Q: How does a small protein grip a surface where charged side chains lie among hydrophobic ones and exposed backbone? Its polar partners have to compete with water, and its nonpolar ones have to fit. The target here is a Dps DNA-binding ferritin-like protein from an uncultured Caudovirales phage, and the binder has 68 residues.

Target: MALIKTRLTTMSLPDKLKVYLATNTSFYLKAHGFHWNVTGPNFPQYHALLDMIYNDAYGAIDTIAEYIRSLDEFAPASFSRYTELTKIEDQTKIPKAELMIKELLQDNDMIIDMLKDIFKEANLAEENGIANFIADRQSQHGKWHWQLKATLE

Starting binder: ESLLERILRVKRELEAAGLSDEEVAAVLDEIEDGEVSDTTILTDEEYEAWTVIASVQRRAKDRRLSRV

Modelled complex:
């Protein structure tokens, strides 16, 4: 039985947004922590790139939560619930700078896939406001995919 | 025995003994916490050990969410 795959494909739009809220919060914190701790010869450019990423990801949190509320569901709001829901594994140690960028790129790409699924579900539900917001997030993560990948080259 | 070799060996032994992914992850986390600082930059080997542990934690979480 492919229970995990079947459950994801049948998850409600609000439940998908709860996973996205937790995952985006993990992504924000990882980027912010990498911004604090990055070192090395590429510090100026890595520090600035991470600054832009964590600020934008932080800025999305409230909007995601309020869309969950607009669908008549309560938004999860605790570290323990976010840890259960997130698709990102927390980085509890300090990687070398290039590994920070590589890890963030991998997480960014997973978020892109998540956003594609949410966009499809929002359109099927005729939630055009949510779909528009998700498309804007797709655009931003697409830009970060290019920037993070180019930074590793 | 390196940290990575120890992590891989203990993971194999616990899995062969039938421990759940959650139980395996808890033991591996304890080993990592005892040997790897969270305030110094990881060596390449330490990072690889981290990725091994992270994969077990991911599997444990996926099982809880599946409610098999």
């Amino acid at each position: 039985m492919a229970l995990i795959k079947t459950r994801l494909t049948t998850m409600s739009l609000p439940d998908k947004l709860k996973v996205y809220l937790a995952t985006n919060t993990s992504f924000y914190l990882k980027a912010h922590g990498f911004h604090w701790n990055v070192t090395g010869p590429n510090f100026p450019q890595y520090h600035a790139l991470l600054d832009m990423i964590y600020n934008d990801a932080y800025g999305a949190i409230d909007t995601i939560a309020e869309y969950i509320r607009s669908l008549d569901e309560f938004a999860p709001a605790s570290f323990s619930r976010y840890t259960e829901l997130t698709k990102i594994e927390d980085q509890t140690k300090i990687p070398k700078a290039e590994l920070m960028i590589k890890e963030l790129l991998q997480d960014n790409d997973m978020i892109i896939d998540m956003l594609k699924d949410i966009f499809k579900e929002a359109n099927l539900a005729e939630e055009n406001g949510i779909a528009n917001f998700i498309a804007d997030r797709q655009s931003q993560h697409g830009k970060w995919h290019w920037q993070l990948k180019a930074t590793l080259e | 025995e390196s940290l990575l070799e120890r992590i891989l060996r203990v993971k194999r032994e616990l899995e062969a003994a039938g421990l759940s992914d959650e139980e395996v992850a808890a033991v591996l986390d304890e080993i990592e916490d005892g040997e790897v600082s969270d305030t110094t930059i990881l060596t390449d080997e330490e990072y690889e050990a981290w990725t091994v542990i992270a994969s077990v934690q991911r599997r444990a979480k996926d099982r809880r969410l599946s409610r098999v």

A: The binder lays its second helix, a loop and its third helix against a target loop running from about Lys87 to Lys96 and the helices on either side. All structures and binding effects here are computed, not measured, and may be mistaken.

Q: The binder's Glu32, in helix 2, rests against the target's Lys93, while Ser66, in helix 3, has no steady partner. Does E32L/S66A make a weaker binder?

A: A stronger one is predicted, and it becomes the working design. Leu32 still meets Lys93, and Ala66 touches the target's Ile4. The binder's Leu65 also settles against the target's Leu85 and Lys87. Leucine may suit the hydrocarbon stem of lysine, and alanine favors helices, but their effects cannot be separated.

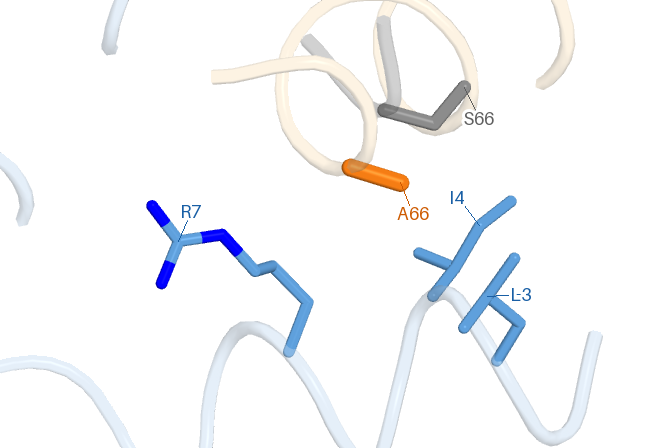
S66A near the target's Leu3, Ile4 and Arg7, with the old side chain gray, the new one orange and target residues blue. In every panel, a dashed line is a polar contact in that particular model; the discussion ignores those that don't recur across predictions.

Q: The binder's loop residue Asp38 grazes target residues 92 to 94, and Asp44, in helix 3, forms a salt bridge with the target's Lys96. Could D38G/D44E tighten the hold?

A: No, the modelled hold is looser. Gly38 remains marginal, while Glu44 loses the bridge and only brushes the target's Leu99. Hydrogen bonds to the target's Gln91 and Lys93 also go. The ion pair may depend on side-chain length as well as charge.

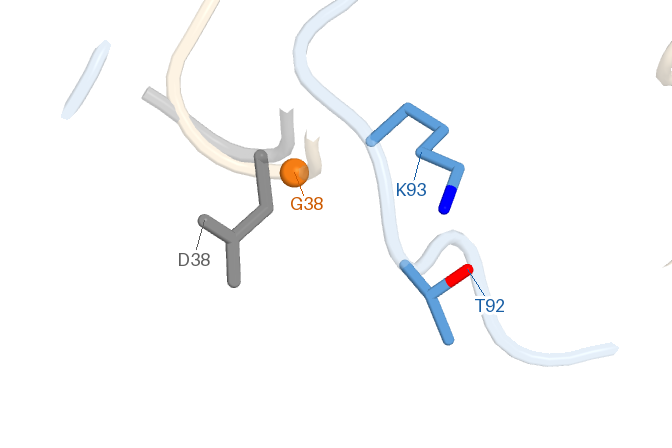
D38G beside the target's Thr92 and Lys93.

Q: In binder helix 3, Tyr47 lies on the target's Pro95 and Leu99 and hydrogen-bonds to Glu103, while Asp62 pairs with the target's Lys87. With Y47L/D62S, do we lose affinity?

A: Yes, predicted affinity falls steeply, and no reliable bound arrangement emerges. Leucine lacks tyrosine's broad ring and hydroxyl, and serine lacks aspartate's charge. Either loss could be responsible.

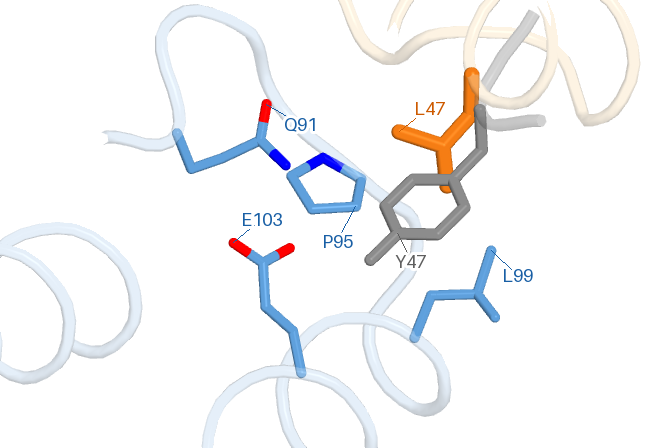
Y47L with the target's Gln91, Pro95, Leu99 and Glu103.

Q: The backbones of binder Val36, in the loop, and Val68, at the tip, hydrogen-bond to the target's Lys93 and Arg7 respectively. Does V36I/V68A disrupt association?

A: Yes, it is predicted to suffer. Ile36 keeps its bond, but Ala68 loses touch. The binder's Trp50 also gives up its hydrogen bond to the target's Gln91, and binder Leu65 leaves its patch. These wider losses suggest that helix 3 sits less well.

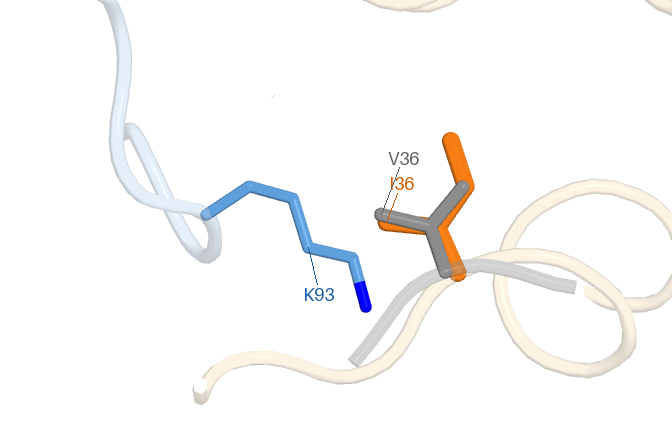
V36I next to the target's Lys93.

Q: Binder Tyr47 still spans the target's Pro95, Leu99 and Glu103, and Asp62 still bridges to its Lys87. Would Y47N/D62E weaken binding?

A: Yes, the prediction is far weaker, with no trustworthy placement on the target. Position 62 keeps its charge this time, so suspicion falls on the missing ring, which a small amide cannot replace. Glutamate's extra length could matter too.

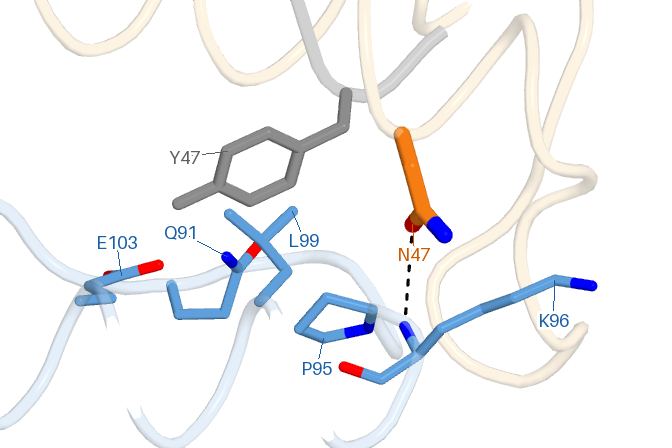
Y47N among the target's Gln91, Pro95, Lys96, Leu99 and Glu103.

Q: Binder Thr39, in the loop, skims the target's Ile94. Lys61, in helix 3, bonds to the backbone of the target's Thr83 and Thr86 and pairs with Glu89. Might T39G/K61N give a tighter hold?

A: Yes, the computed hold is tighter, and both mutations are kept. Gly39 has no steady contact, and Asn61 hydrogen-bonds to Glu89. The binder's Asp38 gains a salt bridge with the target's Lys93, and binder Ile41 reaches Ile94. Glycine's flexibility may let its neighbors settle closer.

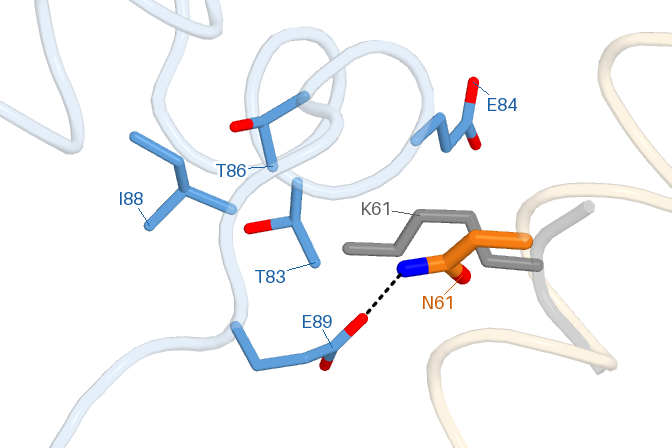
K61N with the target's Thr83, Glu84, Thr86, Ile88 and Glu89.

Q: Binder Gly39 and the helix 3 residue Thr51 have no steady partners, while Leu65 covers the target's Leu85 and Lys87. Does G39I/T51S/L65R cost affinity?

A: Yes, a large drop is predicted, and the bound position becomes uncertain. Arginine would bring positive charge to a leucine and a lysine, and isoleucine would restrict the loop. Both are plausible causes, though T51S cannot be excluded.

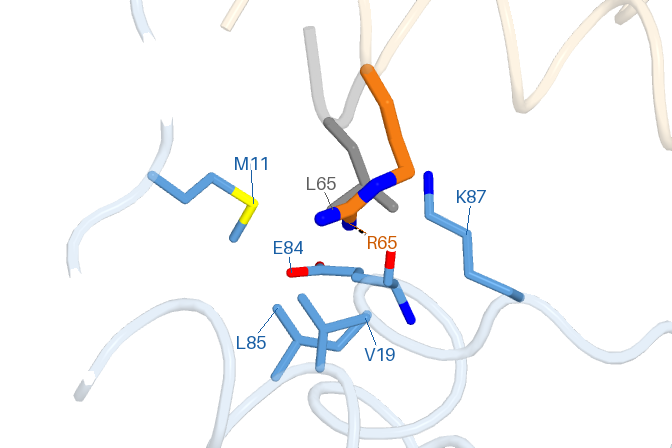
L65R near the target's Met11, Val19, Glu84, Leu85 and Lys87.

Q: The binder's loop residue Leu42 nestles against the target's Lys93 and Ile94, bonding backbone to backbone with the latter. Binder Asp44 pairs with the target's Lys96, and Gln57, in helix 3, leans on its Glu89. Is association disrupted by L42F/D44Q/Q57I?

A: Severely, in the prediction, which finds no dependable complex. Phenylalanine may crowd the paired backbones, glutamine cannot form the salt bridge, and isoleucine offers a carboxylate no polar partner. Their shares are unknown.

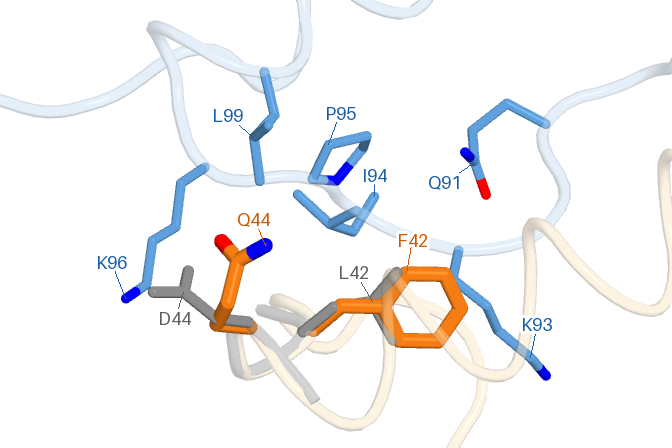
L42F/D44Q laid onto the earlier design's pose, with the target's Gln91, Lys93, Ile94, Pro95, Lys96 and Leu99.

Q: In the binder loop, Val36 bonds through its backbone to the target's Lys93, which Ser37 only brushes. Is V36A/S37P a weaker binder?

A: It is predicted to be about equivalent, so the working design stands. Ala36 keeps the bond, and Pro37 stays peripheral. Binder Asp38 and Gly39 gain hydrogen bonds to the target's Thr92, while binder Ile41 loses the target's Lys96. The gains and loss may offset each other.

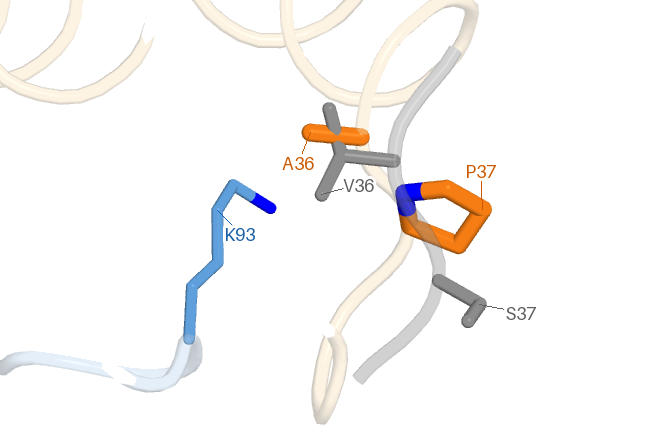
V36A/S37P beside the target's Lys93.

Q: Binder Ser37 again just brushes the target's Lys93, while Ile53 and Arg63, in helix 3, lack steady contacts. Could S37P/I53V/R63E firm up the hold?

A: Yes, a firmer hold is predicted, and all three carry forward. Val53 stays clear, and Glu63 grazes the target's Ile4. The same Thr92 bonds appear, suggesting that proline shapes the loop. But they brought no net gain in the previous variant, so they do not explain this one by themselves.

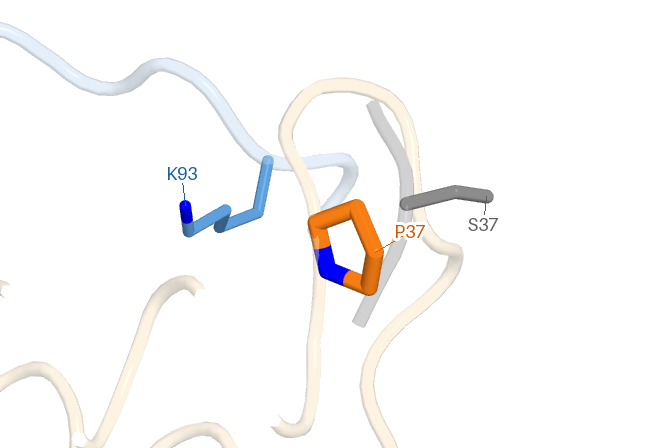
S37P next to the target's Lys93.

Q: Binder Gly34, in helix 2, has no steady partner, Val36 has its backbone bond to the target's Lys93, and Val68 now only skims the target's Arg7. Do we lose affinity with G34A/V36A/V68L?

A: No, predicted affinity rises, making this the working design. Ala36 keeps the bond, Ala34 and Leu68 make no steady contact, and some helix 3 contacts disappear. The contacts don't explain the gain, though alanine in place of glycine may steady helix 2.

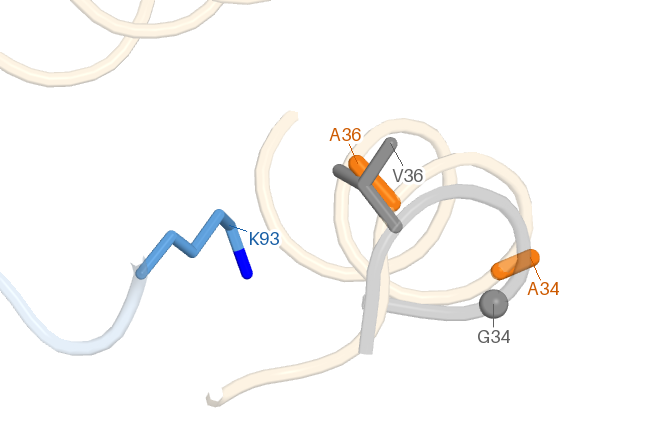
V36A/G34A with the target's Lys93.

Q: Neither Val24 nor Asp29, in binder helix 2, steadily touches the target. Does V24T/D29K disrupt association?

A: No, the modelled association improves, and both are kept. The new residues also stay off the target, and the contacts are unchanged. An effect on the binder's own fold or overall charge is possible, but that is a guess.

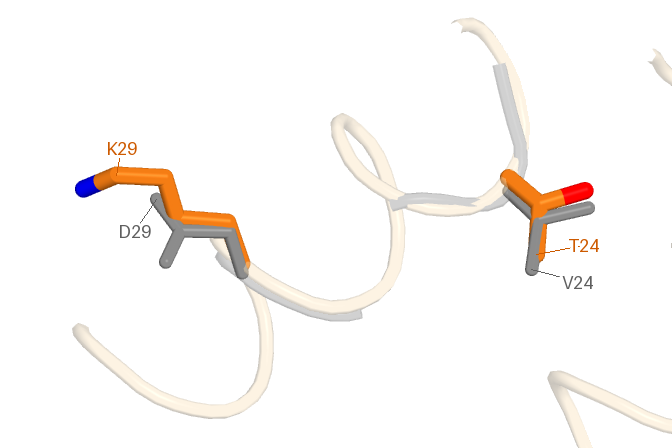
V24T/D29K, with no target residue close enough to draw.

Q: Binder Leu32 rests on the target's Lys93, Tyr47 covers its Pro95, Leu99 and Glu103, and the backbone of Arg58, in helix 3, bonds to its Glu89. Would L32F/Y47D/R58Q weaken the binder?

A: Yes, greatly, according to the prediction, and no binding mode is convincing. Aspartate would leave the nonpolar patch uncovered and put negative charge near Glu103. That fits the earlier Tyr47 replacements, although the other two mutations may contribute.

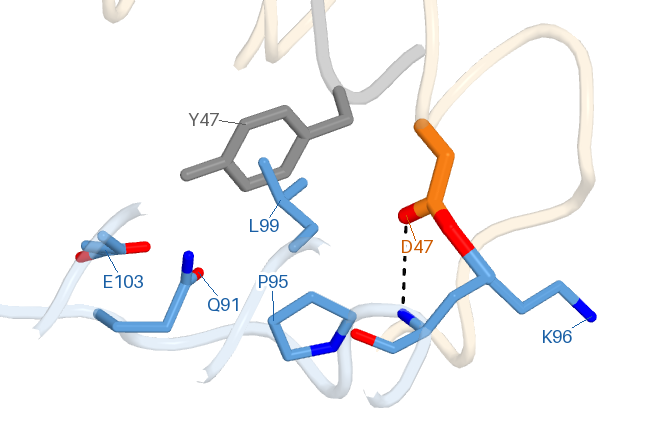
Y47D among the target's Gln91, Pro95, Lys96, Leu99 and Glu103.

Q: Binder Pro37 sits at the fringe of the target's Lys93, and Asp62 pairs with its Lys87. Can P37H/D62S tighten the hold?

A: No, the predicted hold is much looser. His37 only grazes the target, and Ser62 loses the bridge. Binder Asp38 leaves the target's Thr92, and Leu32 leaves Lys93. A new salt bridge from binder Lys29 to the target's Glu89 does not compensate. Both loop shape and the lost charge probably matter.

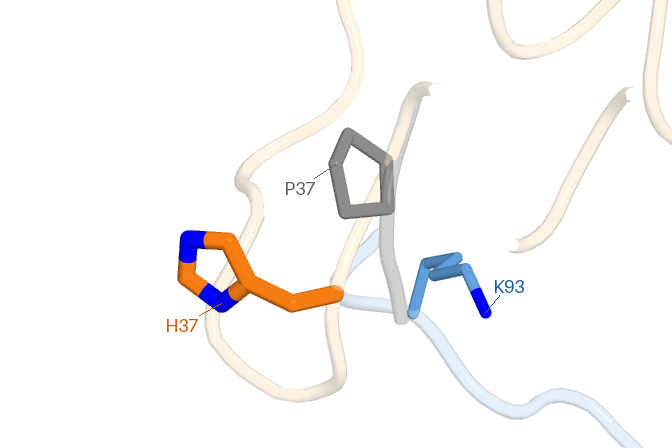
P37H beside the target's Lys93.

Q: Binder Gly39 now bonds backbone to backbone with the target's Thr92, and Leu65 lies on its Leu85 and Lys87. Does affinity fall with G39F/L65K?

A: Yes, computed affinity falls sharply. Phe39 keeps the backbone bond. Lys65 still touches Leu85 and bonds to the backbone of Leu85 and Thr86, but its charge sits close to Lys87. Repulsion is a likely cause, as with arginine, though both variants also replace Gly39.

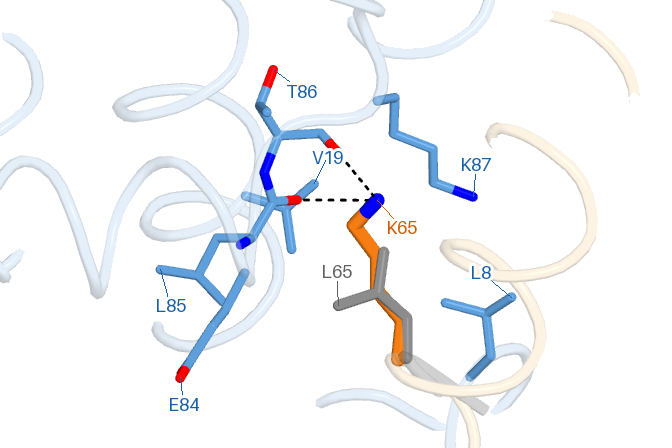
L65K with the target's Leu8, Val19, Glu84, Leu85, Thr86 and Lys87.

Q: Binder Asp44 lies against the target's Lys96 in a salt bridge, and Tyr47 occupies the patch at Pro95, Leu99 and Glu103. Does D44K/Y47N disturb association?

A: Yes, it is predicted to be badly disrupted. Lys44 has no steady partner, and Asn47 retains only Leu99. Binder residues 58 and 61 also lose their bonds to the target's Glu89. Reversing the charge and removing the ring probably unseat helix 3.

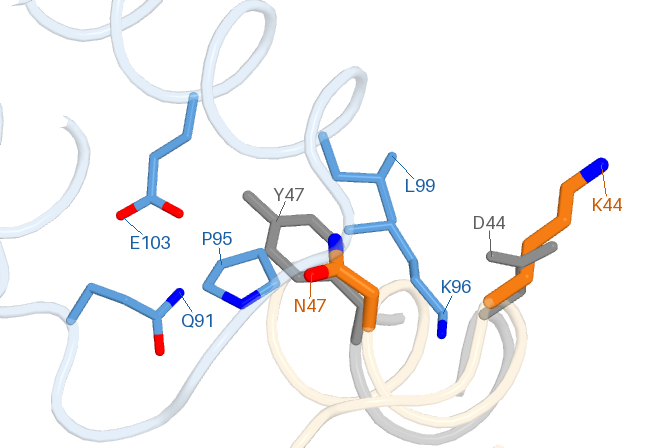
D44K/Y47N among the target's Gln91, Pro95, Lys96, Leu99 and Glu103.

Q: The backbones of binder Ala36 and Arg58 bond to the target's Lys93 and Glu89 respectively, and Ala66 skims its Arg7. Does A36V/R58H/A66Y make a weaker binder?

A: Yes, weaker in the prediction. Both bonds survive, Val36 adds packing against Lys93, His58 bonds to the backbone of the target's Lys87, and Tyr66 lies on Arg7 and bonds to it through its own backbone. These added contacts leave the decline unexplained.

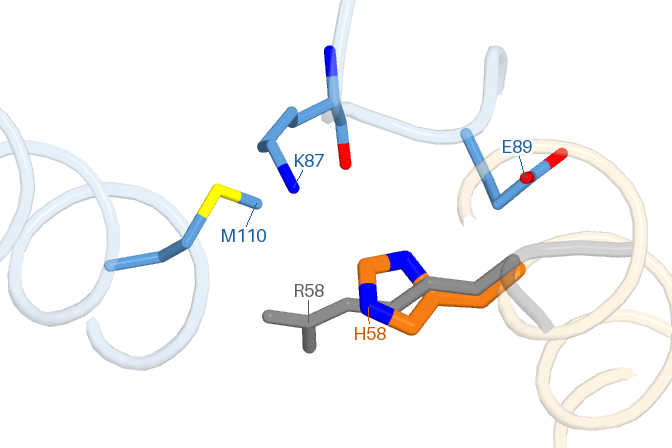
R58H near the target's Lys87, Glu89 and Met110.

Q: Which design comes out best overall?

A: The working design reached with V24T/D29K, which also carries E32L, G34A, V36A, S37P, T39G, I53V, K61N, R63E, S66A and V68L. It is predicted to bind far better than the start, with a confidently modelled interface.

Final binder: ESLLERILRVKRELEAAGLSDEETAAVLKEILDAEAPDGTILTDEEYEAWTVVASVQRRANDERLARL

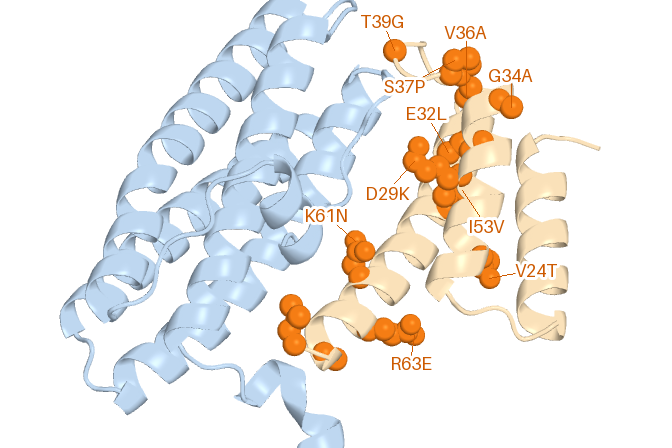
The final complex, with the target pale blue, the binder pale orange and side chains that differ from the start as orange spheres.

Q: What does this target want from a binder?

A: Since the mutations came in groups, each preference is an inference. The predictions favor tyrosine at binder position 47, covering the target's Pro95 and Leu99 and bonding to Glu103, with binder Trp50 alongside on the target's Gln91. They favor aspartates at 33, 38, 44 and 62, facing the target's Lys93, Lys96 and Lys87. Leucines at 32, 42 and 65 suit the lysine stems and nearby nonpolar residues, and Asn61 offers the target's Glu89 a hydrogen bond. A binder loop with Pro37 and Gly39 pairs its backbone with the target's Thr92 and Ile94.

The predictions disfavor smaller side chains at 47, positive charge at 44 or 65, lengthening or neutralizing the aspartates at 44 and 62, and possibly bulk at 39. They also caution against judging a design by its added contacts alone.